Q: The target is 6-carboxy-5,6,7,8-tetrahydropterin synthase from Bacteroidota, with this sequence: MASRIKISLKNEMTAYFAFFQITVLTSLSMLSVTKIFRFEMAHALNGYQGPCRFIHGHSYELHVSICPVHTSHEYIPAPGILYDFKELKKLVQETVISRLDHHLVLSAEYMEKEKPQQTEENLFIMDAEPSAENLLLWIRHNLLIILPASIKLHALRLYETKDSYAEWRSE

The starting design is a 66-residue, three-helix minibinder: VSEQTRRDLEQLERMMRFAEQYPDYNADAVLAQLERLRRRNRGHKELQRAIAAFMAFVRAQARRRQ

In silico complex, binder last:
Amino acid sequence: MASRIKISLKNEMTAYFAFFQITVLTSLSMLSVTKIFRFEMAHALNGYQGPCRFIHGHSYELHVSICPVHTSHEYIPAPGILYDFKELKKLVQETVISRLDHHLVLSAEYMEKEKPQQTEENLFIMDAEPSAENLLLWIRHNLLIILPASIKLHALRLYETKDSYAEWRSE
Amino acid sequence: VSEQTRRDLEQLERMMRFAEQYPDYNADAVLAQLERLRRRNRGHKELQRAIAAFMAFVRAQARRRQ
Repeated sequence: MASRIKISLKNEMTAYFAFFQITVLTSLSMLSVTKIFRFEMAHALNGYQGPCRFIHGHSYELHVSICPVHTSHEYIPAPGILYDFKELKKLVQETVISRLDHHLVLSAEYMEKEKPQQTEENLFIMDAEPSAENLLLWIRHNLLIILPASIKLHALRLYETKDSYAEWRSE
Repeated sequence: VSEQTRRDLEQLERMMRFAEQYPDYNADAVLAQLERLRRRNRGHKELQRAIAAFMAFVRAQARRRQ
């Protein structure tokens, strides 16, 4: 039975049913799937008034959520998956994790001002301070470039500690 | 043009557009993906030329950021 409003229920019940219908339809249209990645990275923040201006490390956890390009209320045709998690793993690993995992990440400004003696091949110089927020934006830029046009990047979440994270969500 | 070729052309166009908009990407990863597209489309001379041109752009962009 369609969840359409019956004419005899025009008062508050009519508005109530319409509200729940919109909520349910919106929820069904927002299917997403998420793959979680973990990596170890060291960084320092130029201009911070505290210990974060010195080189230190975190165990990061990255959540990559993708969704369909077009909303649908229908089941996904065979094989029934939005995108192969093995392929998503490969793309994110090669594009993002390989650049961050076991790397020291410093801004170009930090390098100019502090002139640290870092000659390791695992140094990544970013254009911005490598805060969780800016790392997340850099991750987003890379995934927008590399992900196939058949899927949409839905959301990203980057935990810098167990209890704190930066999040980006698509419109 | 085949459906696969059309999808690969769309993928290449999207990659080029976003790489121009967000120039701070991982160049090595983009080059690796372009090589996969090149291998999949060996018989398509125009697509091969476009991929080669974009690979040259990516390499030039990476050199400027060193």

Where does it sit?

A: It covers a helical surface where the target's hydrophobic Leu144, Ile145 and Ile146 lie beside Trp138, His141 and Asn142. The target's Glu94, Thr95 and Arg99 form a polar flank, and its Leu147 to Ser150 loop offers exposed backbone. All structures and outcomes here come from prediction rather than measurement, so real binding may differ.

Q: The first trial changes the binder's Phe18 to Trp, Asn26 to Lys and Gln33 to Lys. What happens?

A: Phe18 rests on target Leu144 and Ile145, Asn26 hydrogen-bonds to Thr95 and Asn142, and Gln33 touches Ile146. The variant is predicted to bind far worse. It has no reliable placement, and the three effects cannot be separated.

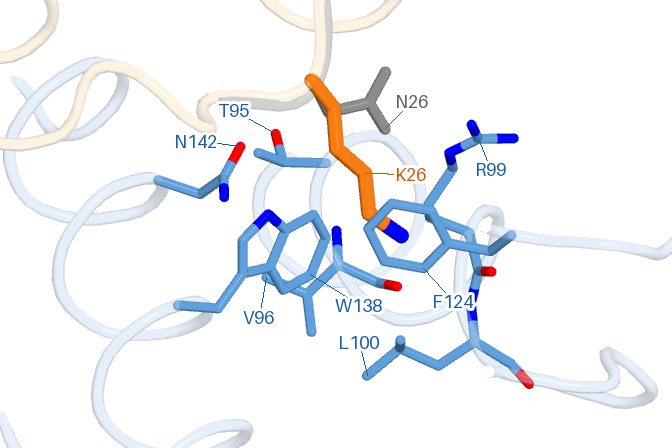
Asn26 to Lys, overlaid on the earlier pose near target Thr95 and Asn142, with the old side chain gray, the new orange and the target blue. In every panel, a dashed line is a polar contact in that particular model; the description keeps to bonds found in a majority of the models.

Q: What about Val1 to Met, Phe18 to Leu and Tyr25 to Ala?

A: Val1 has no lasting contact, while both rings touch target Ile145. Predicted binding is about unchanged, so the parent sequence, meaning the best design so far, stays. Leu18 keeps the contacts of Phe18, but Ala25 only grazes the target, and binder Asp24 and Gln33 lose contacts.

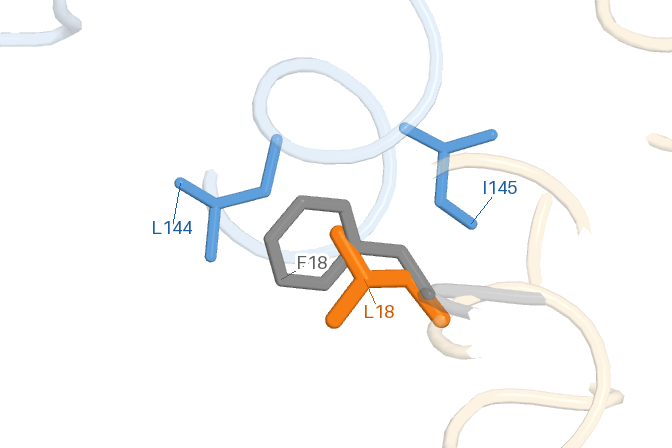
Phe18 to Leu beside target Leu144 and Ile145.

Q: And Phe18 to Leu alone?

A: Replacing just that ring on target Leu144 and Ile145 is predicted to improve binding, and this becomes the parent sequence. Leucine touches the same pair, perhaps fitting their branched side chains better, and binder Asn26 gains contact with target Arg99. Losing Tyr25 probably cancelled this benefit in the previous trial.

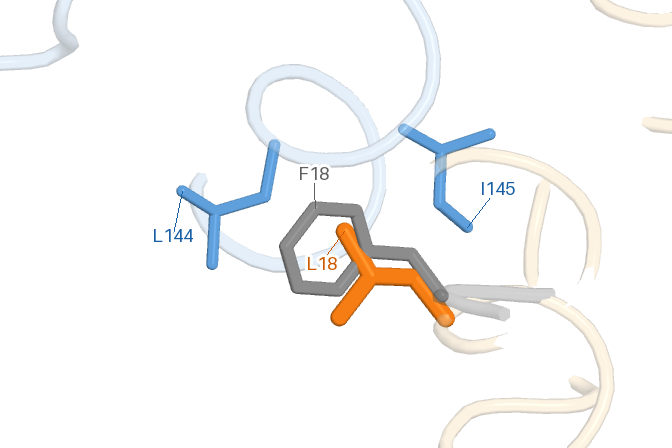
Phe18 to Leu, with target Leu144 and Ile145.

Q: How do Asn26 to Leu and Arg36 to Tyr fare?

A: Asn26 hydrogen-bonds to target Thr95, Arg99 and Asn142, and Arg36 forms a salt bridge with Glu94. This variant is expected to be a weaker binder. Leu26 lies against target Arg99, Trp138 and Asn142 but keeps only its backbone hydrogen bond, and Tyr36 finds no steady partner. Added packing apparently cannot replace the polar links.

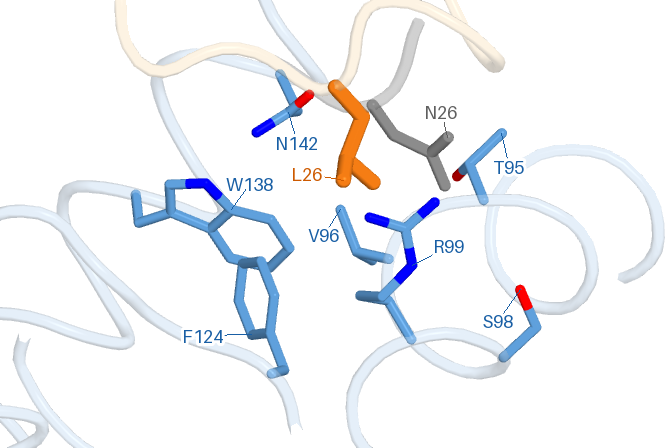
Asn26 to Leu among target Arg99, Trp138 and Asn142.

Q: What does Leu18 to Trp do?

A: Leu18 sits on target Leu144 and Ile145, and the mutation is predicted to impair binding severely. No dependable pose emerges. The indole is probably too bulky, which could also account for the first trial.

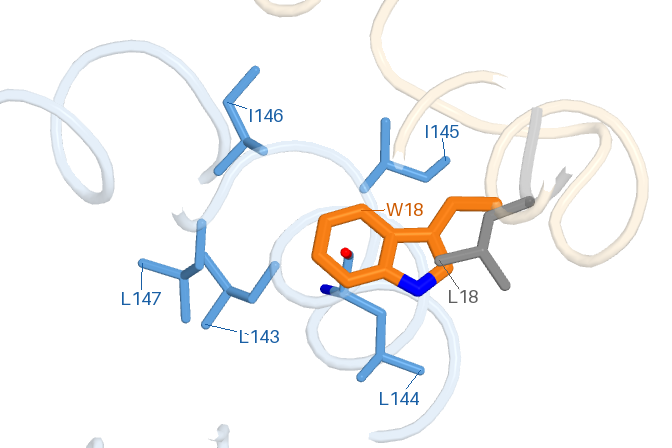
Leu18 to Trp, overlaid on the earlier pose by target Leu144 and Ile145.

Q: And Tyr22 to His?

A: Tyr22, in a binder loop, leans on target His141. With histidine, the design is predicted to bind far worse and cannot be placed with confidence. The smaller, more polar ring may cover His141 poorly.

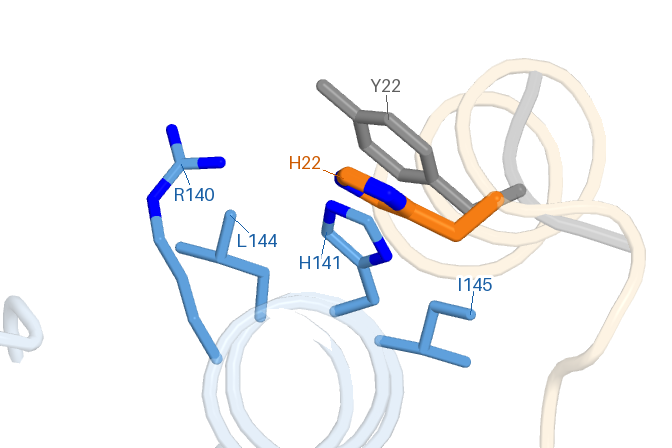
Tyr22 to His, overlaid on the earlier pose near target His141.

Q: What comes of Ala27 to Ile?

A: Ala27, in the second helix, has no stable target contact. Expected binding stays about level, and the mutation is not kept. Isoleucine finds no partner either, while binder Gln33 loses its contact with target Ile146, and Arg65 its salt bridge to Asp127.

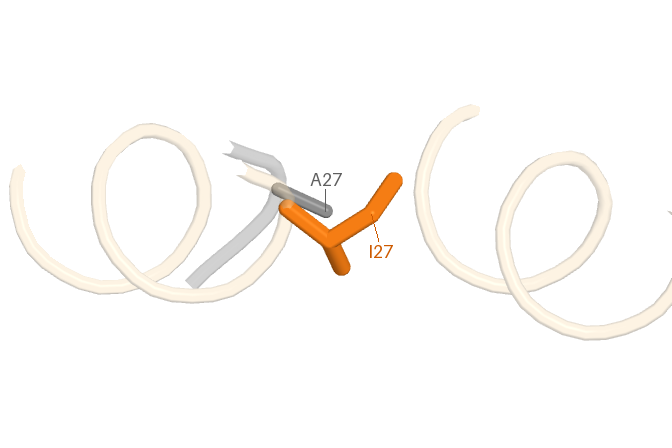
Ala27 to Ile, with no target residue close enough to draw.

Q: What about Gln11 to Glu with Met15 to Ile?

A: Gln11 hydrogen-bonds to the target backbone at Ile146 and Ala149, and Met15 rests on Ile145. The pair is predicted to impair binding greatly, leaving no trustworthy pose. Glutamate cannot donate hydrogen bonds to backbone carbonyls, and isoleucine is less pliable than methionine; either could matter.

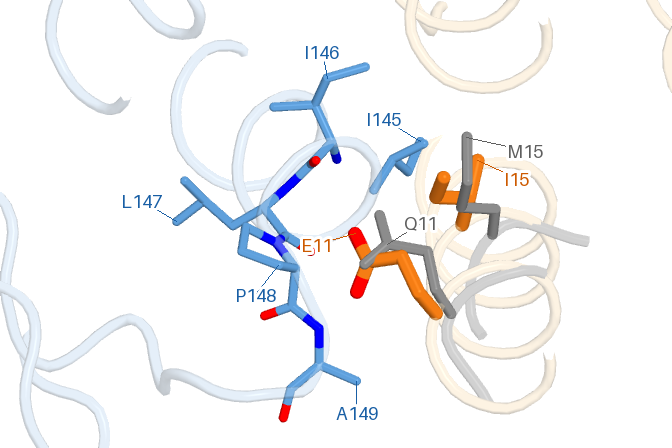
Gln11 to Glu and Met15 to Ile, overlaid on the earlier pose along target Ile145 to Ala149.

Q: And Arg14 to Lys with Gln48 to Thr?

A: Arg14 hydrogen-bonds to the backbone of target Leu144 and Leu147, whereas Gln48 has no steady contact. The result is expected to be a stronger binder and becomes the parent sequence. Lys14 makes the same bonds at the end of the target helix, and Thr48 makes none, so the contacts don't explain the gain.

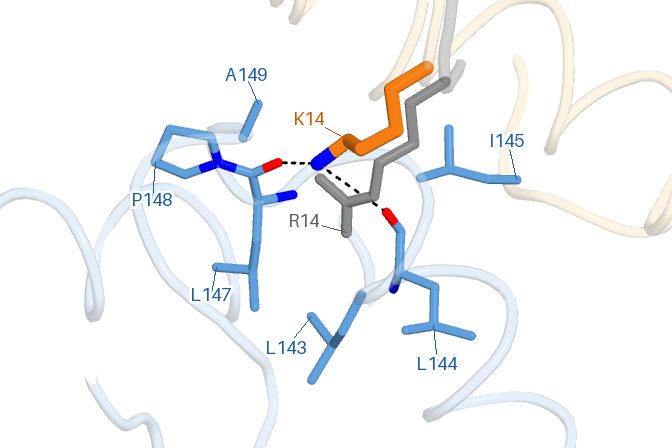
Arg14 to Lys near target Leu144 and Leu147.

Q: How about Gln11 to Ser, Ala19 to Val and Arg39 to Ala?

A: Gln11 now bonds to the backbone of target Leu147 and Ala149 and touches Pro148. Ala19 skims target Ile145, and Arg39 has no lasting partner. This combination is predicted to bind much worse. Ser11 keeps only the Ala149 bond, Val19 presses on Ile145, and binder Asn26 loses target Arg99. Valine may shift the binder, though this trial doesn't isolate it.

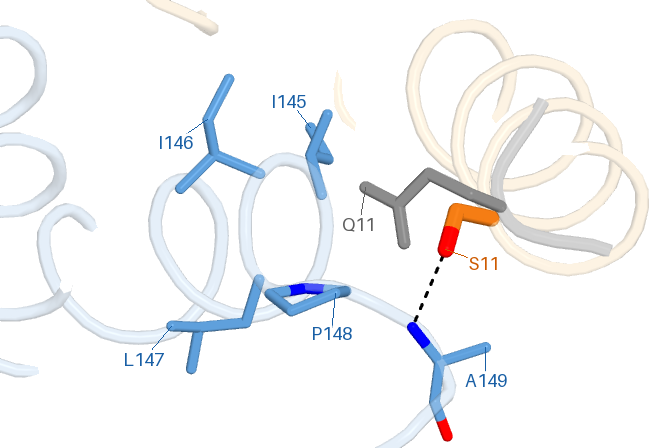
Gln11 to Ser beside target Leu147, Pro148 and Ala149.

Q: What follows from Gln11 to Tyr, Tyr22 to His and Ala29 to Glu?

A: The original residues meet the target's loop, His141 and Thr95, respectively. A far weaker binder is expected, with no reliable placement. His22 was already damaging alone and may be sufficient explanation.

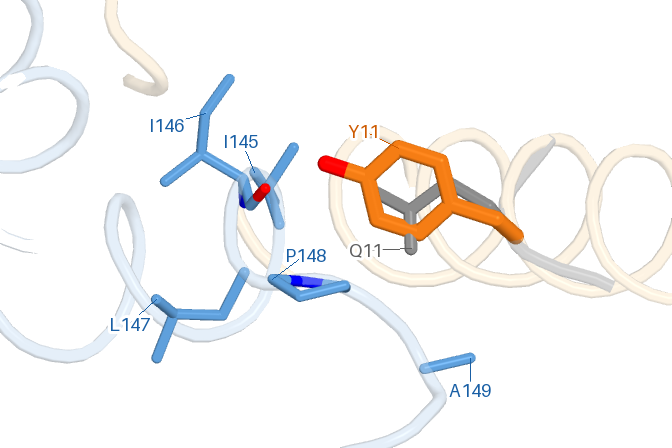
Gln11 to Tyr, overlaid on the earlier pose near target Pro148 and Ala149.

Q: And Val1 to Met, Leu18 to Glu and Glu20 to Val?

A: Only Leu18 steadily touches the target, at Leu144 and Ile145. The mutations are predicted to impair binding sharply, and the pose is uncertain. A charge against that hydrophobic pair is the likeliest cause.

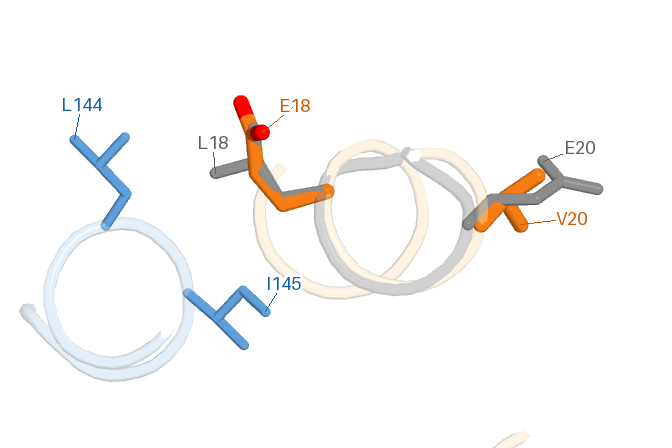
Leu18 to Glu and Glu20 to Val, overlaid on the earlier pose by target Leu144 and Ile145.

Q: What about Leu18 to Gly with Asp24 to Glu?

A: Leu18 covers that same pair, while Asp24 bonds through its backbone to target Trp138 and sits near the like-charged Asp127. The variant is predicted to bind worse. Gly18 hardly reaches Ile145, although Glu24 adds packing against target Met126, Asp127 and Trp138 and a bond to the Asp127 backbone. Losing leucine for a helix-loosening glycine probably outweighs those gains.

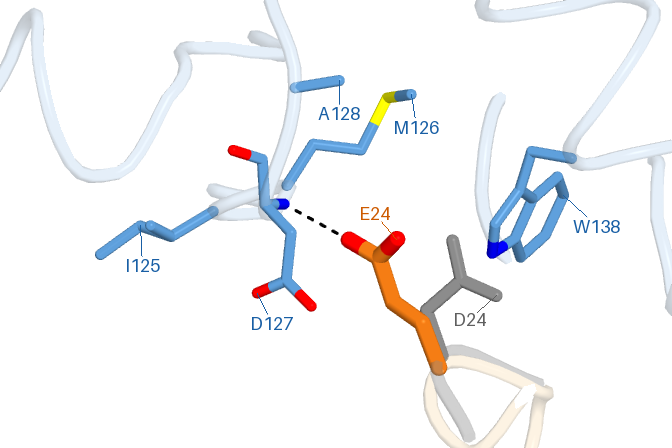
Asp24 to Glu near target Met126, Asp127 and Trp138, with the old binder overlaid on the new pose.

Q: How do Lys14 to Val and Asn26 to Glu turn out?

A: Lys14 bonds to the backbone of target Leu144 and Leu147, and Asn26 links Glu94, Thr95, Arg99 and Asn142. This design is expected to be a much weaker binder, and no credible pose appears. Valine's side chain cannot hydrogen-bond, and glutamate might repel target Glu94.

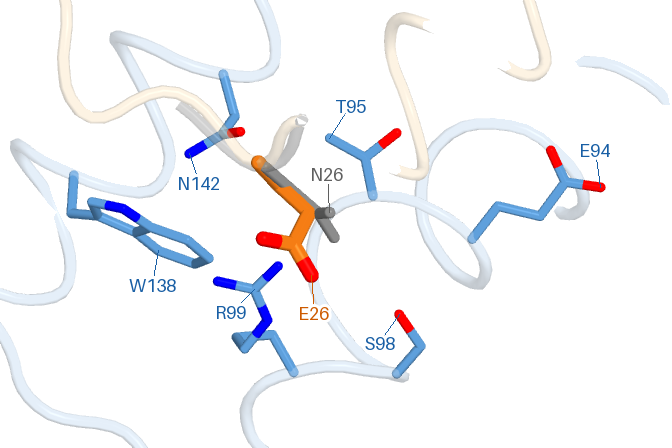
Asn26 to Glu, overlaid on the earlier pose near target Glu94, Thr95 and Arg99.

Q: And Asn26 to Ala by itself?

A: Trimming the amide that bonds to target Glu94, Thr95 and Arg99 is predicted to impair binding. Ala26 still touches Arg99 and keeps its backbone bond to Asn142, which suggests that the side-chain hydrogen bonds themselves contribute.

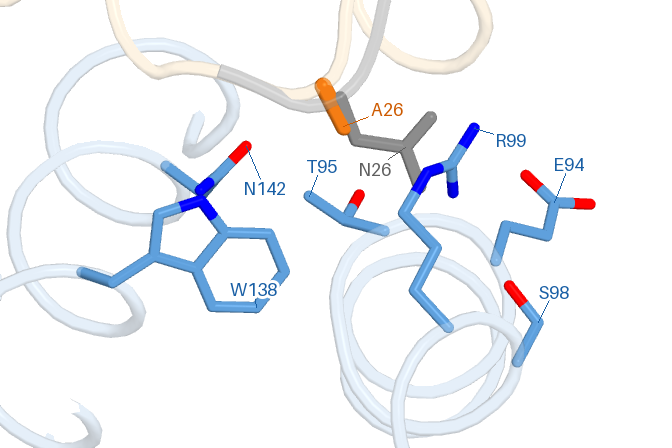
Asn26 to Ala among target Thr95, Arg99 and Asn142.

Q: What of Gln11 to Leu, Leu18 to Lys and Asn26 to Met?

A: These positions hold the target's loop, hydrophobic patch and polar flank, respectively. The variant is predicted to bind far worse, without a dependable placement. All three may contribute, since two hydrogen-bonding amides disappear and a nonpolar contact acquires a charge.

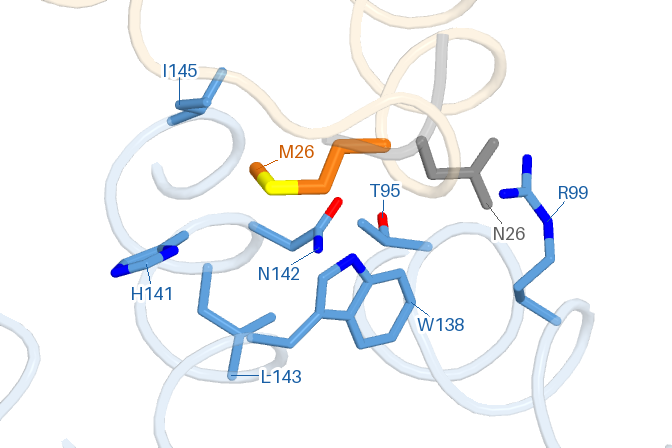
Asn26 to Met, overlaid on the earlier pose near target Arg99, Trp138 and Asn142.

Q: And Asp24 to Val with Asn26 to Gln?

A: Asp24 bonds to target Trp138, and Asn26 to the polar flank and Asn142. A much weaker binder is expected. Val24 brushes target Ile145, and Gln26 holds only Thr95. Binder Pro23 bonds to target His141, Tyr25 moves from Ile145 to Trp138 and His141, and binder Ala29 and Arg36 lose their contacts. The loop seems to resettle at the second helix's expense.

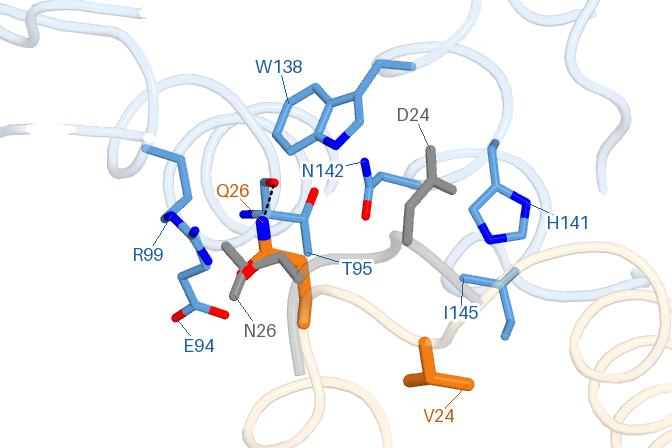
Asn26 to Gln and Asp24 to Val near target Thr95, Trp138 and Ile145.

Q: What happens with Arg7 to Leu, Gln11 to Ser and Arg39 to Ala?

A: Neither arginine has a steady contact, while Gln11 engages target Leu147, Pro148 and Ala149. The design is predicted to bind better and becomes the parent sequence. Leu7 reaches target Ser150, Ser11 keeps the Ala149 bond, and Asn26 gains packing against Thr95. Ser11 and Ala39 also appeared in the much poorer Val19 variant, so the difference suggests that Leu7 helps, Val19 hurts, or both.

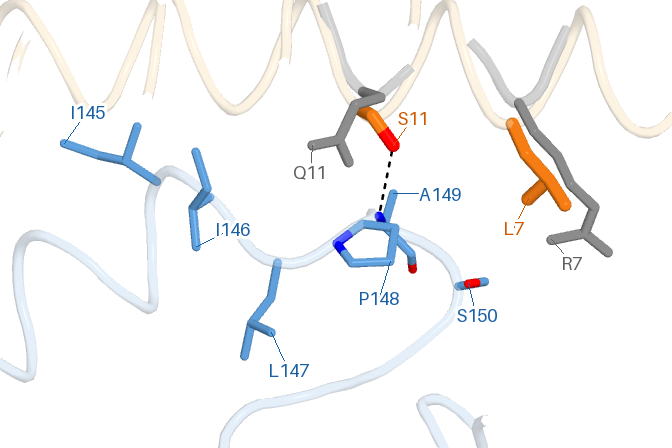
Gln11 to Ser and Arg7 to Leu beside target Pro148, Ala149 and Ser150.

Q: Which design is best overall?

A: That one, carrying Leu7, Ser11, Lys14, Leu18, Ala39 and Thr48. It is predicted to bind far better than the start, with a confidently modelled interface: VSEQTRLDLESLEKMMRLAEQYPDYNADAVLAQLERLRARNRGHKELTRAIAAFMAFVRAQARRRQ

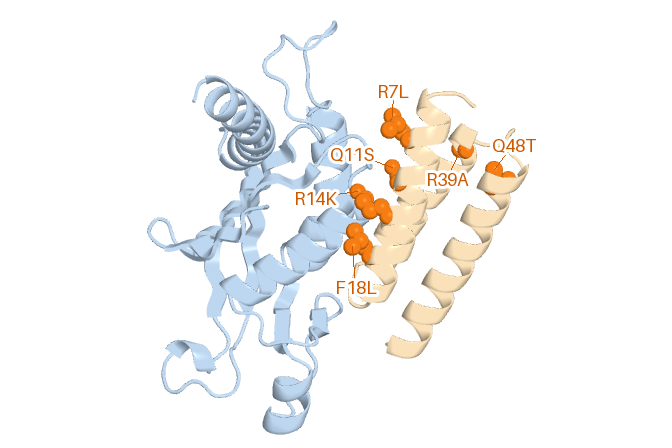
The final complex, with the target pale blue, the binder pale orange and side chains that differ from the start as orange spheres.

Q: What does this target want from a binder?

A: The predictions favor hydrophobic cover over target Leu144 and Ile145, supplied by binder Met15, Leu18 and Tyr25, with Tyr22 against target His141. At binder position 18, leucine beats either aromatic tried, and variants with a charge or glycine there fare poorly.

Around that core, they favor hydrogen-bond donors facing the target's backbone, such as Lys14 and either Ser11 or Gln11, possibly helped by Leu7 on target Ser150. Asn26 appears to suit the polar flank, as every variant replacing it is predicted to bind worse, and Arg36 supplies a salt bridge to target Glu94. They argue against histidine at binder position 22 and, less certainly, against enlarging Ala19.